Side Chains at the Interface of a Minibinder and a Four Helix Bundle

A phenylalanine stood out in the site on our target, a four helix bundle protein. Near it lay a tyrosine and several aliphatic side chains, bordered by charged residues.

The target had this sequence: MNYNLPSHLSDLPVYRKAMDIITLSRSISTYLNHDLSYLNSDGSEDNDIYFSGDIVQQSTNLAPEIINAERERYSEKKHQHLESLERLTSKLYSNCRRLERSKSNGKDFLPILKDELKKFKTLQRNWMMTL

We started from this 81-residue minibinder: ESLLERYIKKFIPFAIFHIKQFLRSSGIEVDDDEEDAVSLFLEFVKSGSGGKELFSDLLFVGEKFLERYEEEAEEEEEEEQ

In silico complex, binder last:
């Protein structure tokens, strides 16, 4: 067990929210992909599949950036991880807006993910003040 | 139809989809018209055979739907001023 990861991270609200976001992204993407695969039988909706995969990939990378920022001792490298985290969050939000235009019934769940991303941005700012 | 009913109607197909996917991945044959998937899943979880994580995830997603319902109800109150 890593000495700083389990107990410190489990108490960190921004880390817990990142784990919530991957749960949402994974479950929503799986549901979207089922519908989008059906829609693609006529060859018309290929790009939405890629955006659906992107939200999972981007969400999966949130926690590593938080861990890297927590572990980094040097201010400049710590800020690089925080900037990466902000970029991931912005890309994730943008992809959610893109997927809301899809023909999948899964589009109705993307507002939930967007709301959690807004809460995540607030938690990130609060956490940055403690670093 | 109330806002709550609309959100529940969107959530039910989402939940059933994930439950059927889980049951199939566990080796249980579930076809597309299976009407007992939820009951079968709950017995699977209660027996300790697995599915606790999915059960928690579905409760979490359901909770987030309720949060949106509450937010939309508050917005409607503000519009009534």
């Amino acid at each position: 067990m890593n000495y700083n990861l389990p107990s410190h991270l489990s108490d960190l609200p921004v880390y817990r929210k990142a784990m919530d976001i991957i749960t949402l992204s994974r479950s929503i993407s799986t549901y979207l992909n089922h519908d989008l695969s059906y829609l693609n039988s006529d060859g018309s909706e290929d790009n939405d599949i890629y955006f659906s995969g992107d939200i999972v990939q981007q969400s999966t990378n949130l926690a590593p950036e938080i861990i890297n920022a927590e572990r980094e001792r040097y201010s400049e490298k710590k800020h690089q991880h925080l900037e990466s985290l902000e970029r991931l969050t912005s890309k994730l939000y943008s992809n959610c807006r893109r997927l809301e235009r899809s023909k999948s019934n899964g589009k109705d769940f993307l507002p939930i993910l967007k709301d959690e991303l807004k809460k995540f941005k607030t938690l990130q700012r609060n956490w940055m003040m403690t670093l | 139809e109330s806002l709550l009913e609309r959100y529940i109607k969107k959530f039910i197909p989402f939940a059933i989809f994930h439950i059927k996917q889980f049951l199939r991945s566990s080796g249980i044959e579930v076809d597309d018209d299976e009407e007992d998937a939820v009951s079968l899943f709950l017995e699977f979880v209660k027996s300790g055979s697995g599915g606790k994580e999915l059960f928690s995830d579905l409760l979490f997603v359901g909770e987030k739907f309720l949060e949106r319902y509450e937010e939309e109800a508050e917005e409607e109150e503000e519009e009534e001023q």

Every structure and every shift in binding here came from computation, and none was checked by experiment. Each variant was made from the current lead, initially the starting design, and all edits were to the binder.

We began with K10Q+F14V+E71D. Lys10 had formed a salt bridge with target Asp108, Phe14 had nestled among target Ser27, Ile28, Tyr31 and Phe109, and Glu71 had sat near target Asp115. The variant was predicted to destabilize the complex severely, and it could not be placed reliably. Valine was probably too short to replace the ring, though losing the lysine's charge may also have mattered.

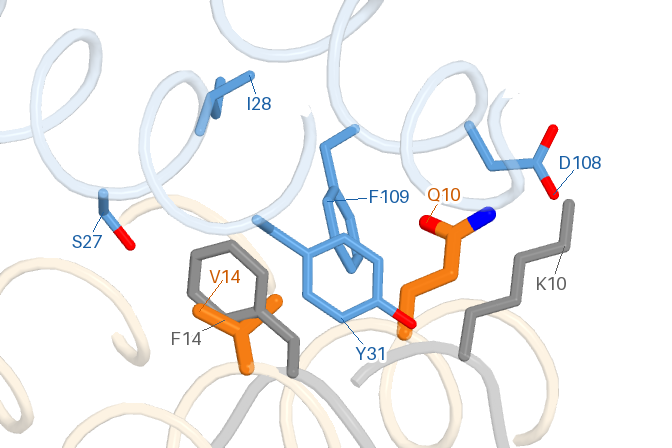
Binder edits F14V and K10Q, with old side chains gray and new ones orange, beside target Ser27, Ile28, Tyr31, Asp108 and Phe109 in blue. The close-ups each come from a single predicted structure, whose polar contacts are dashed; the description keeps to bonds found in a majority of the models.

Next came F14W+H18S+R68H. Near Phe14, His18 had hydrogen-bonded to the backbone of target Ser27, while Arg68 had paired with target Asp115. These edits were predicted to destabilize the complex. Tryptophan kept only the two aromatic partners, serine made no lasting contact, and histidine replaced the salt bridge with a hydrogen bond. Any of those losses could have contributed.

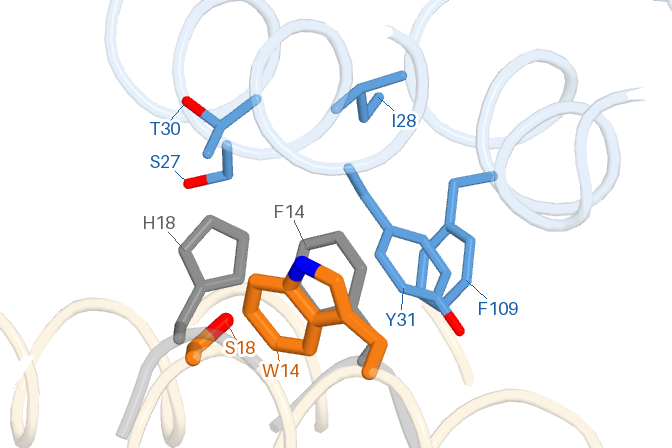
F14W and H18S beside target Ser27, Ile28, Thr30, Tyr31 and Phe109.

P13A+F65T replaced a proline that grazed target Tyr31 and a ring that rested on target Phe109 and Ile112. The pair was predicted to stabilize the complex and became the current lead. Both new residues only brushed those same partners, so contacts did not explain the gain. Removing proline, which interrupts helical hydrogen bonding, may have steadied the binder's first helix.

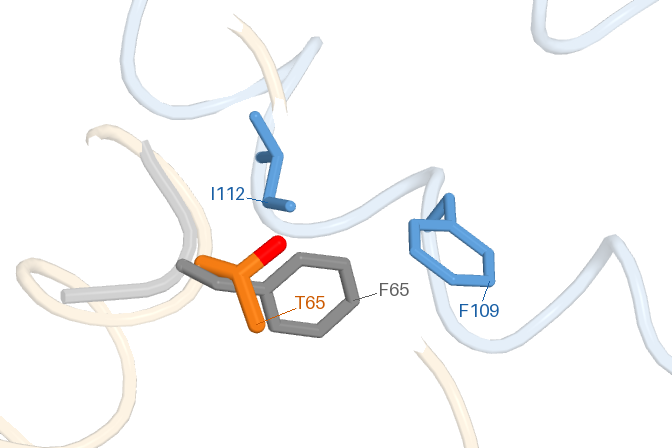
F65T beside target Phe109 and Ile112.

In F11N+A13S+K64R, the first two positions had lightly touched target Phe109 and Tyr31, respectively, while Lys64 had lain against target Ile112 and paired with Glu116. The combination was predicted to destabilize the complex. Arginine preserved the packing and salt bridge, and the light contacts persisted, leaving the cause unclear.

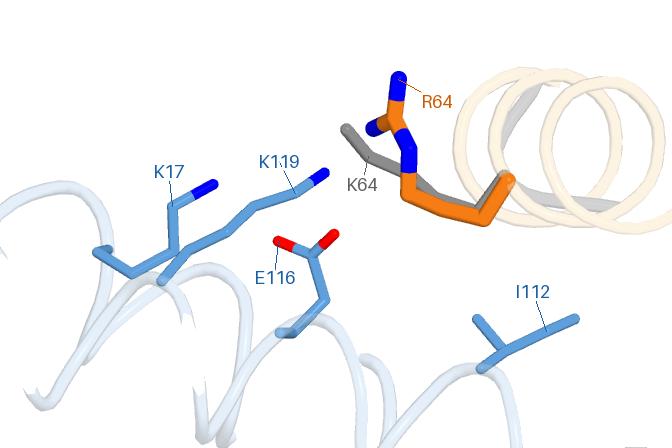
K64R among target Lys17, Ile112, Glu116 and Lys119.

Q21K+V38I+E71K changed two residues without steady target contacts, along with the glutamate facing target Asp115. This variant was predicted to stabilize the complex, and all three edits were carried forward. Lys21 now reached target Thr30, Ile38 stayed out of contact, and Lys71 formed a salt bridge with Asp115, although it also approached target Lys118. Turning repulsion into attraction was a plausible reason, but that edit was never tested alone.

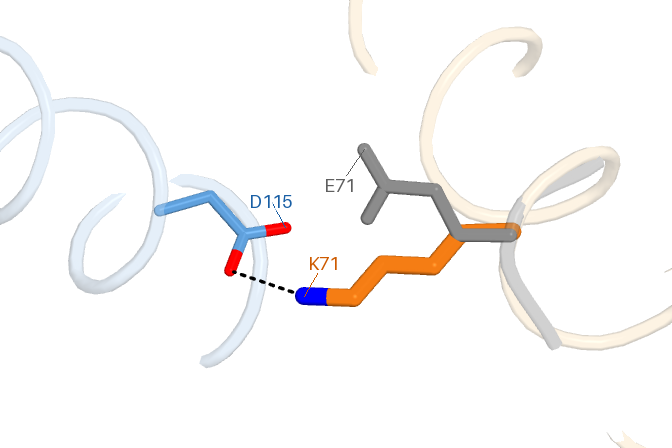
E71K opposite target Asp115.

K46A+F60L+E80A removed two charges that had no regular target partner and altered Phe60, which had leaned on target Asp20 and Leu24. Predicted to stabilize the complex, it took over as the current lead. Leucine retained both contacts and added target Thr23. Its branched shape may have fitted better, and the alanines may have supported their helices.

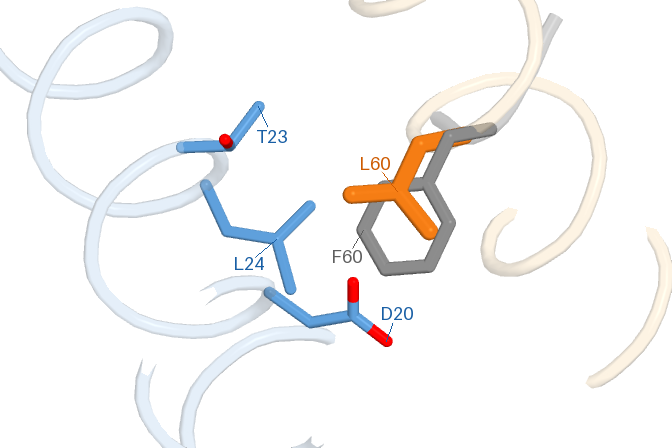
F60L against target Asp20, Thr23 and Leu24.

F14Y+K64I+R68F involved the ring beside target Tyr31 and Phe109, plus the salt bridges to target Glu116 and Asp115. It was predicted to destabilize the complex greatly, and no trustworthy arrangement emerged. Hydrophobic replacements presumably left those acids without their partners, and the effect of tyrosine's hydroxyl could not be separated out.

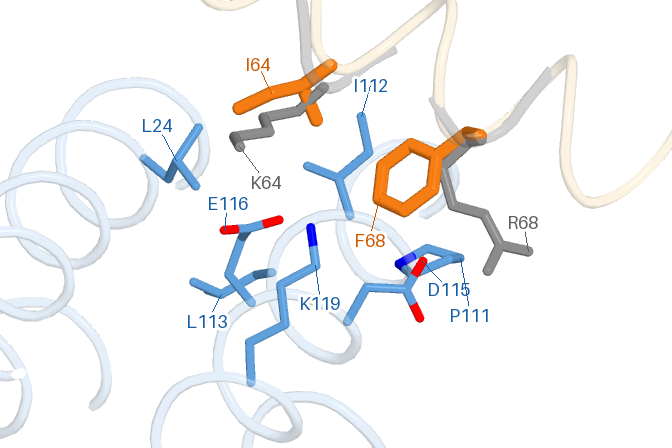
K64I and R68F laid onto the earlier design's pose, near target Pro111, Ile112, Asp115 and Glu116.

S25A+F44M altered residues on the first and second helices, neither in sustained contact with the target. The complex was predicted to be about as stable as before, so the current lead stayed. The replacements did not engage the target either, which probably explained the indifference.

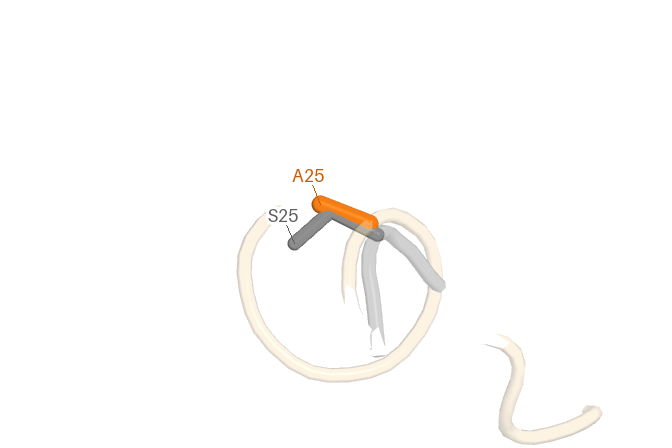
S25A on the binder, with no target residue near enough to draw.

With F11Y+F17S+R68K we reached Phe17, which had spread across target Thr30, Tyr31 and His34. Phe11 had skimmed target Phe109, and Arg68 had met target Pro111, Ile112 and Asp115. Together the edits were predicted to destabilize the complex. Tyr11 and Lys68 kept their predecessors' partners, and binder Asp57 even gained a salt bridge to target Arg26. Ser17, however, touched only Tyr31, making the missing ring the likeliest cause.

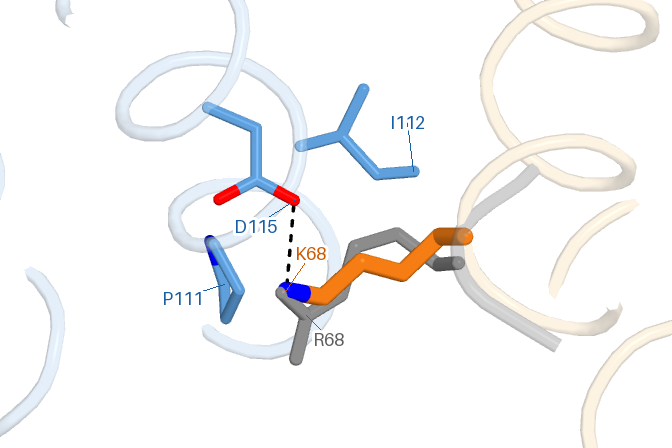
R68K beside target Pro111, Ile112 and Asp115.

F17L+H18S+T65I changed that same ring, the histidine on target Ser27 and Thr30, and the threonine grazing target Phe109 and Ile112. This set was predicted to destabilize the complex sharply. Isoleucine made fuller contact than threonine, but Leu17 reached only target His34, Ser18 held nothing steadily, and binder Val61 lost target Phe109. The losses apparently outweighed the added packing.

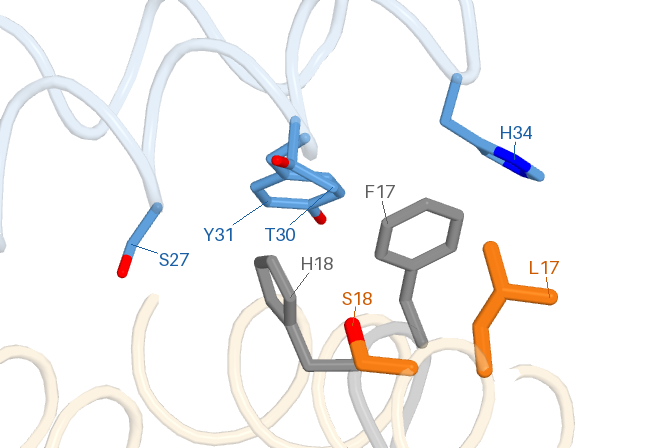
F17L and H18S beside target Ser27, Thr30, Tyr31 and His34.

F14L+L60F exchanged the ring among target Ser27, Ile28, Tyr31 and Phe109 and the leucine on target Asp20, Thr23 and Leu24. The swap was predicted to destabilize the complex. Phe60 kept all three partners, whereas Leu14 lost Ser27 and Ile28, and binder Val61 again parted from Phe109. Leucine may have underfilled the space at position 14, though the reversal at 60 could have shared the blame.

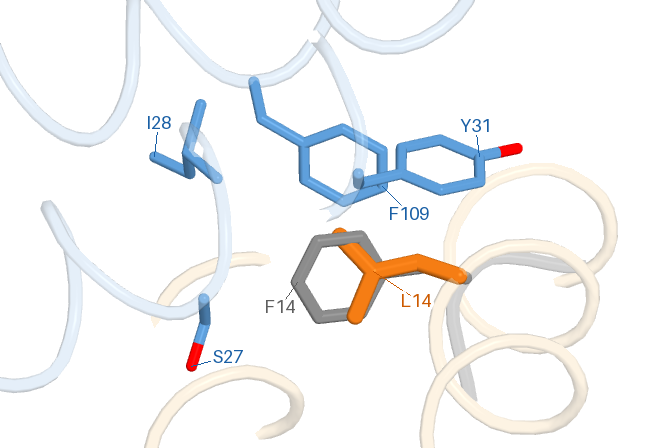
F14L among target Ser27, Ile28, Tyr31 and Phe109.

F14M+F17Y+L60F revisited those two positions and added the ring lying over target Thr30, Tyr31 and His34. It was predicted to destabilize the complex by a wide margin. Yet all three replacements retained their partners, and only the contact between binder Val61 and target Phe109 disappeared. The contacts hardly accounted for so large an effect, suggesting that touching the same residues did not guarantee an equally good fit.

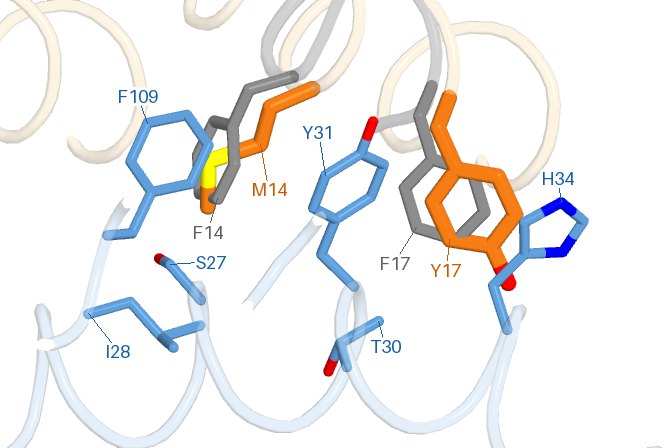
F14M and F17Y against target Ser27, Ile28, Thr30, Tyr31, His34 and Phe109.

Then came K10Y+F17K+T65Y. Lys10 had contacted target Asp108 and Phe109, Phe17 had covered the patch around target Tyr31, and Thr65 had just reached target Phe109 and Ile112. The edits were predicted to destabilize the complex heavily, with no dependable binding geometry. Removing a salt bridge, putting charge on a packing surface and crowding position 65 were all possible causes.

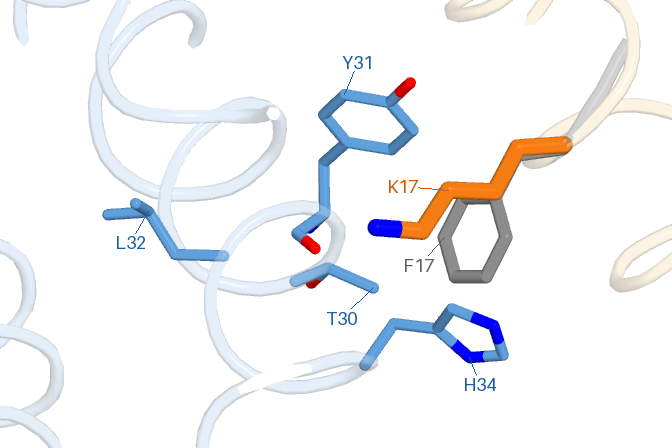
F17K laid onto the earlier design's pose, beside target Thr30, Tyr31, Leu32 and His34.

F14G+K21I+V61I altered two residues that shared target Phe109, plus the lysine on target Thr30. This variant was predicted to destabilize the complex strongly, and its position on the target was uncertain. Glycine probably left a cavity and loosened the helix, although the two isoleucines could not be cleared.

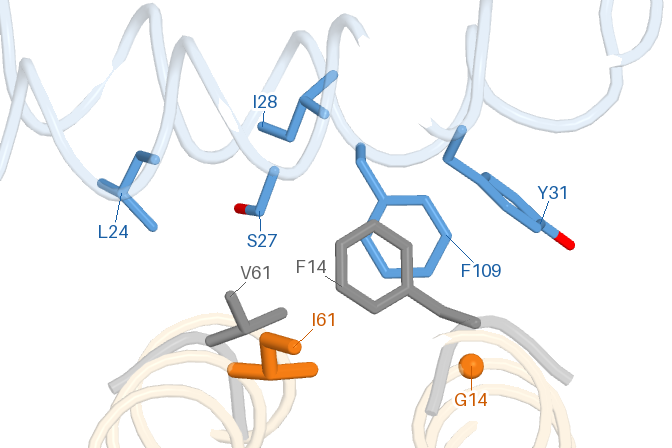
F14G and V61I laid onto the earlier design's pose, near target Leu24, Ser27, Ile28, Tyr31 and Phe109.

In F17L+D57S+L60P, Phe17 had covered target Thr30, Tyr31 and His34, Asp57 had touched target Thr23, and Leu60 had spanned target Asp20, Thr23 and Leu24. A large destabilization was predicted, and no reliable model of the contacts resulted. Proline may have disrupted the third helix, compounding the loss of the ring.

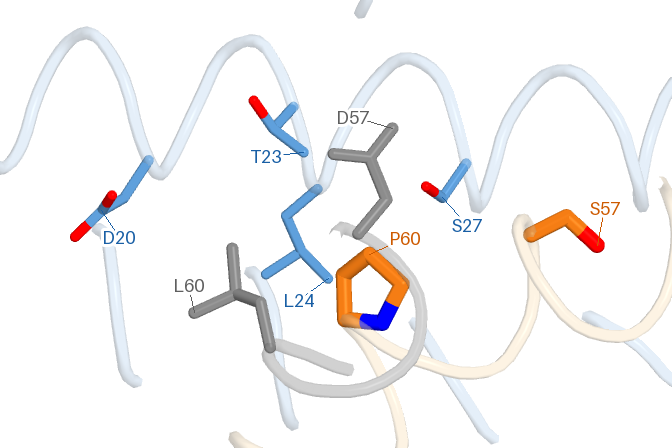
L60P and D57S beside target Asp20, Thr23, Leu24 and Ser27.

F14R+F17Q replaced both binder rings that met target Tyr31. The pair was predicted to destabilize the complex profoundly, and the binder found no convincing placement. Flexible polar side chains were presumably poor substitutes against this partly aromatic surface.

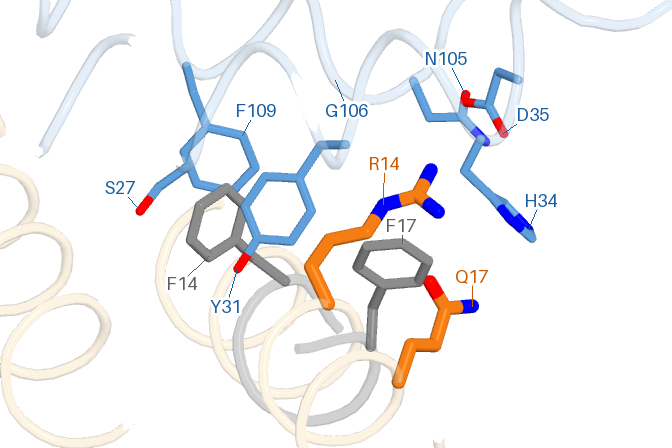
F14R and F17Q near target Ser27, Tyr31, His34, Asp35 and Phe109.

The best design overall therefore carried P13A+Q21K+V38I+K46A+F60L+F65T+E71K+E80A. Its interface was modelled with confidence, and its complex was predicted to be far more stable than the starting one.

Its sequence was: ESLLERYIKKFIAFAIFHIKKFLRSSGIEVDDDEEDAISLFLEFVASGSGGKELFSDLLLVGEKTLERYEKEAEEEEEEAQ

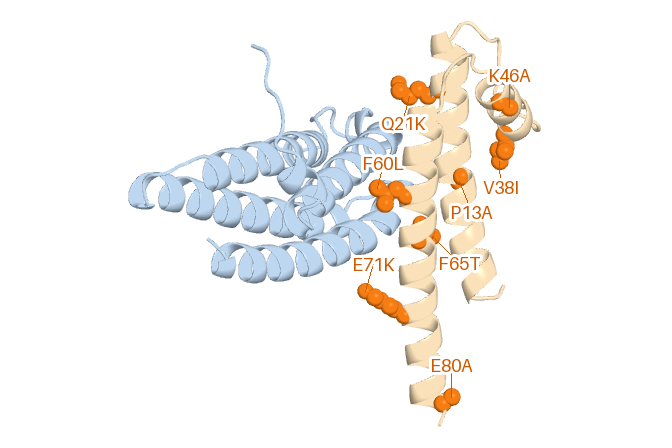
The final complex, with the target pale blue, the binder pale orange and side chains that differ from the start as orange spheres.

So what did this target want from a binder? On the first helix, the predictions favored Phe14 against target Ile28, Tyr31 and Phe109, Phe17 across target Thr30, Tyr31 and His34, and His18 hydrogen-bonded to the backbone of target Ser27. Every variant that replaced one of these fared worse, though always with accompanying edits. On the third helix, they favored modest side chains, with Leu60 on target Leu24 and with Val61 and Thr65 beside target Phe109.

Around that core, they favored positive charges facing the target's acids: Lys10 for Asp108, Lys64 for Glu116, and Arg68 and Lys71 for Asp115. The things to avoid, by these predictions, were prolines within the helices, bulky rings at 60 and 65, an acid opposite target Asp115, uncharged replacements for the salt bridges, and even conservative substitutes for the binder's Phe14 and Phe17.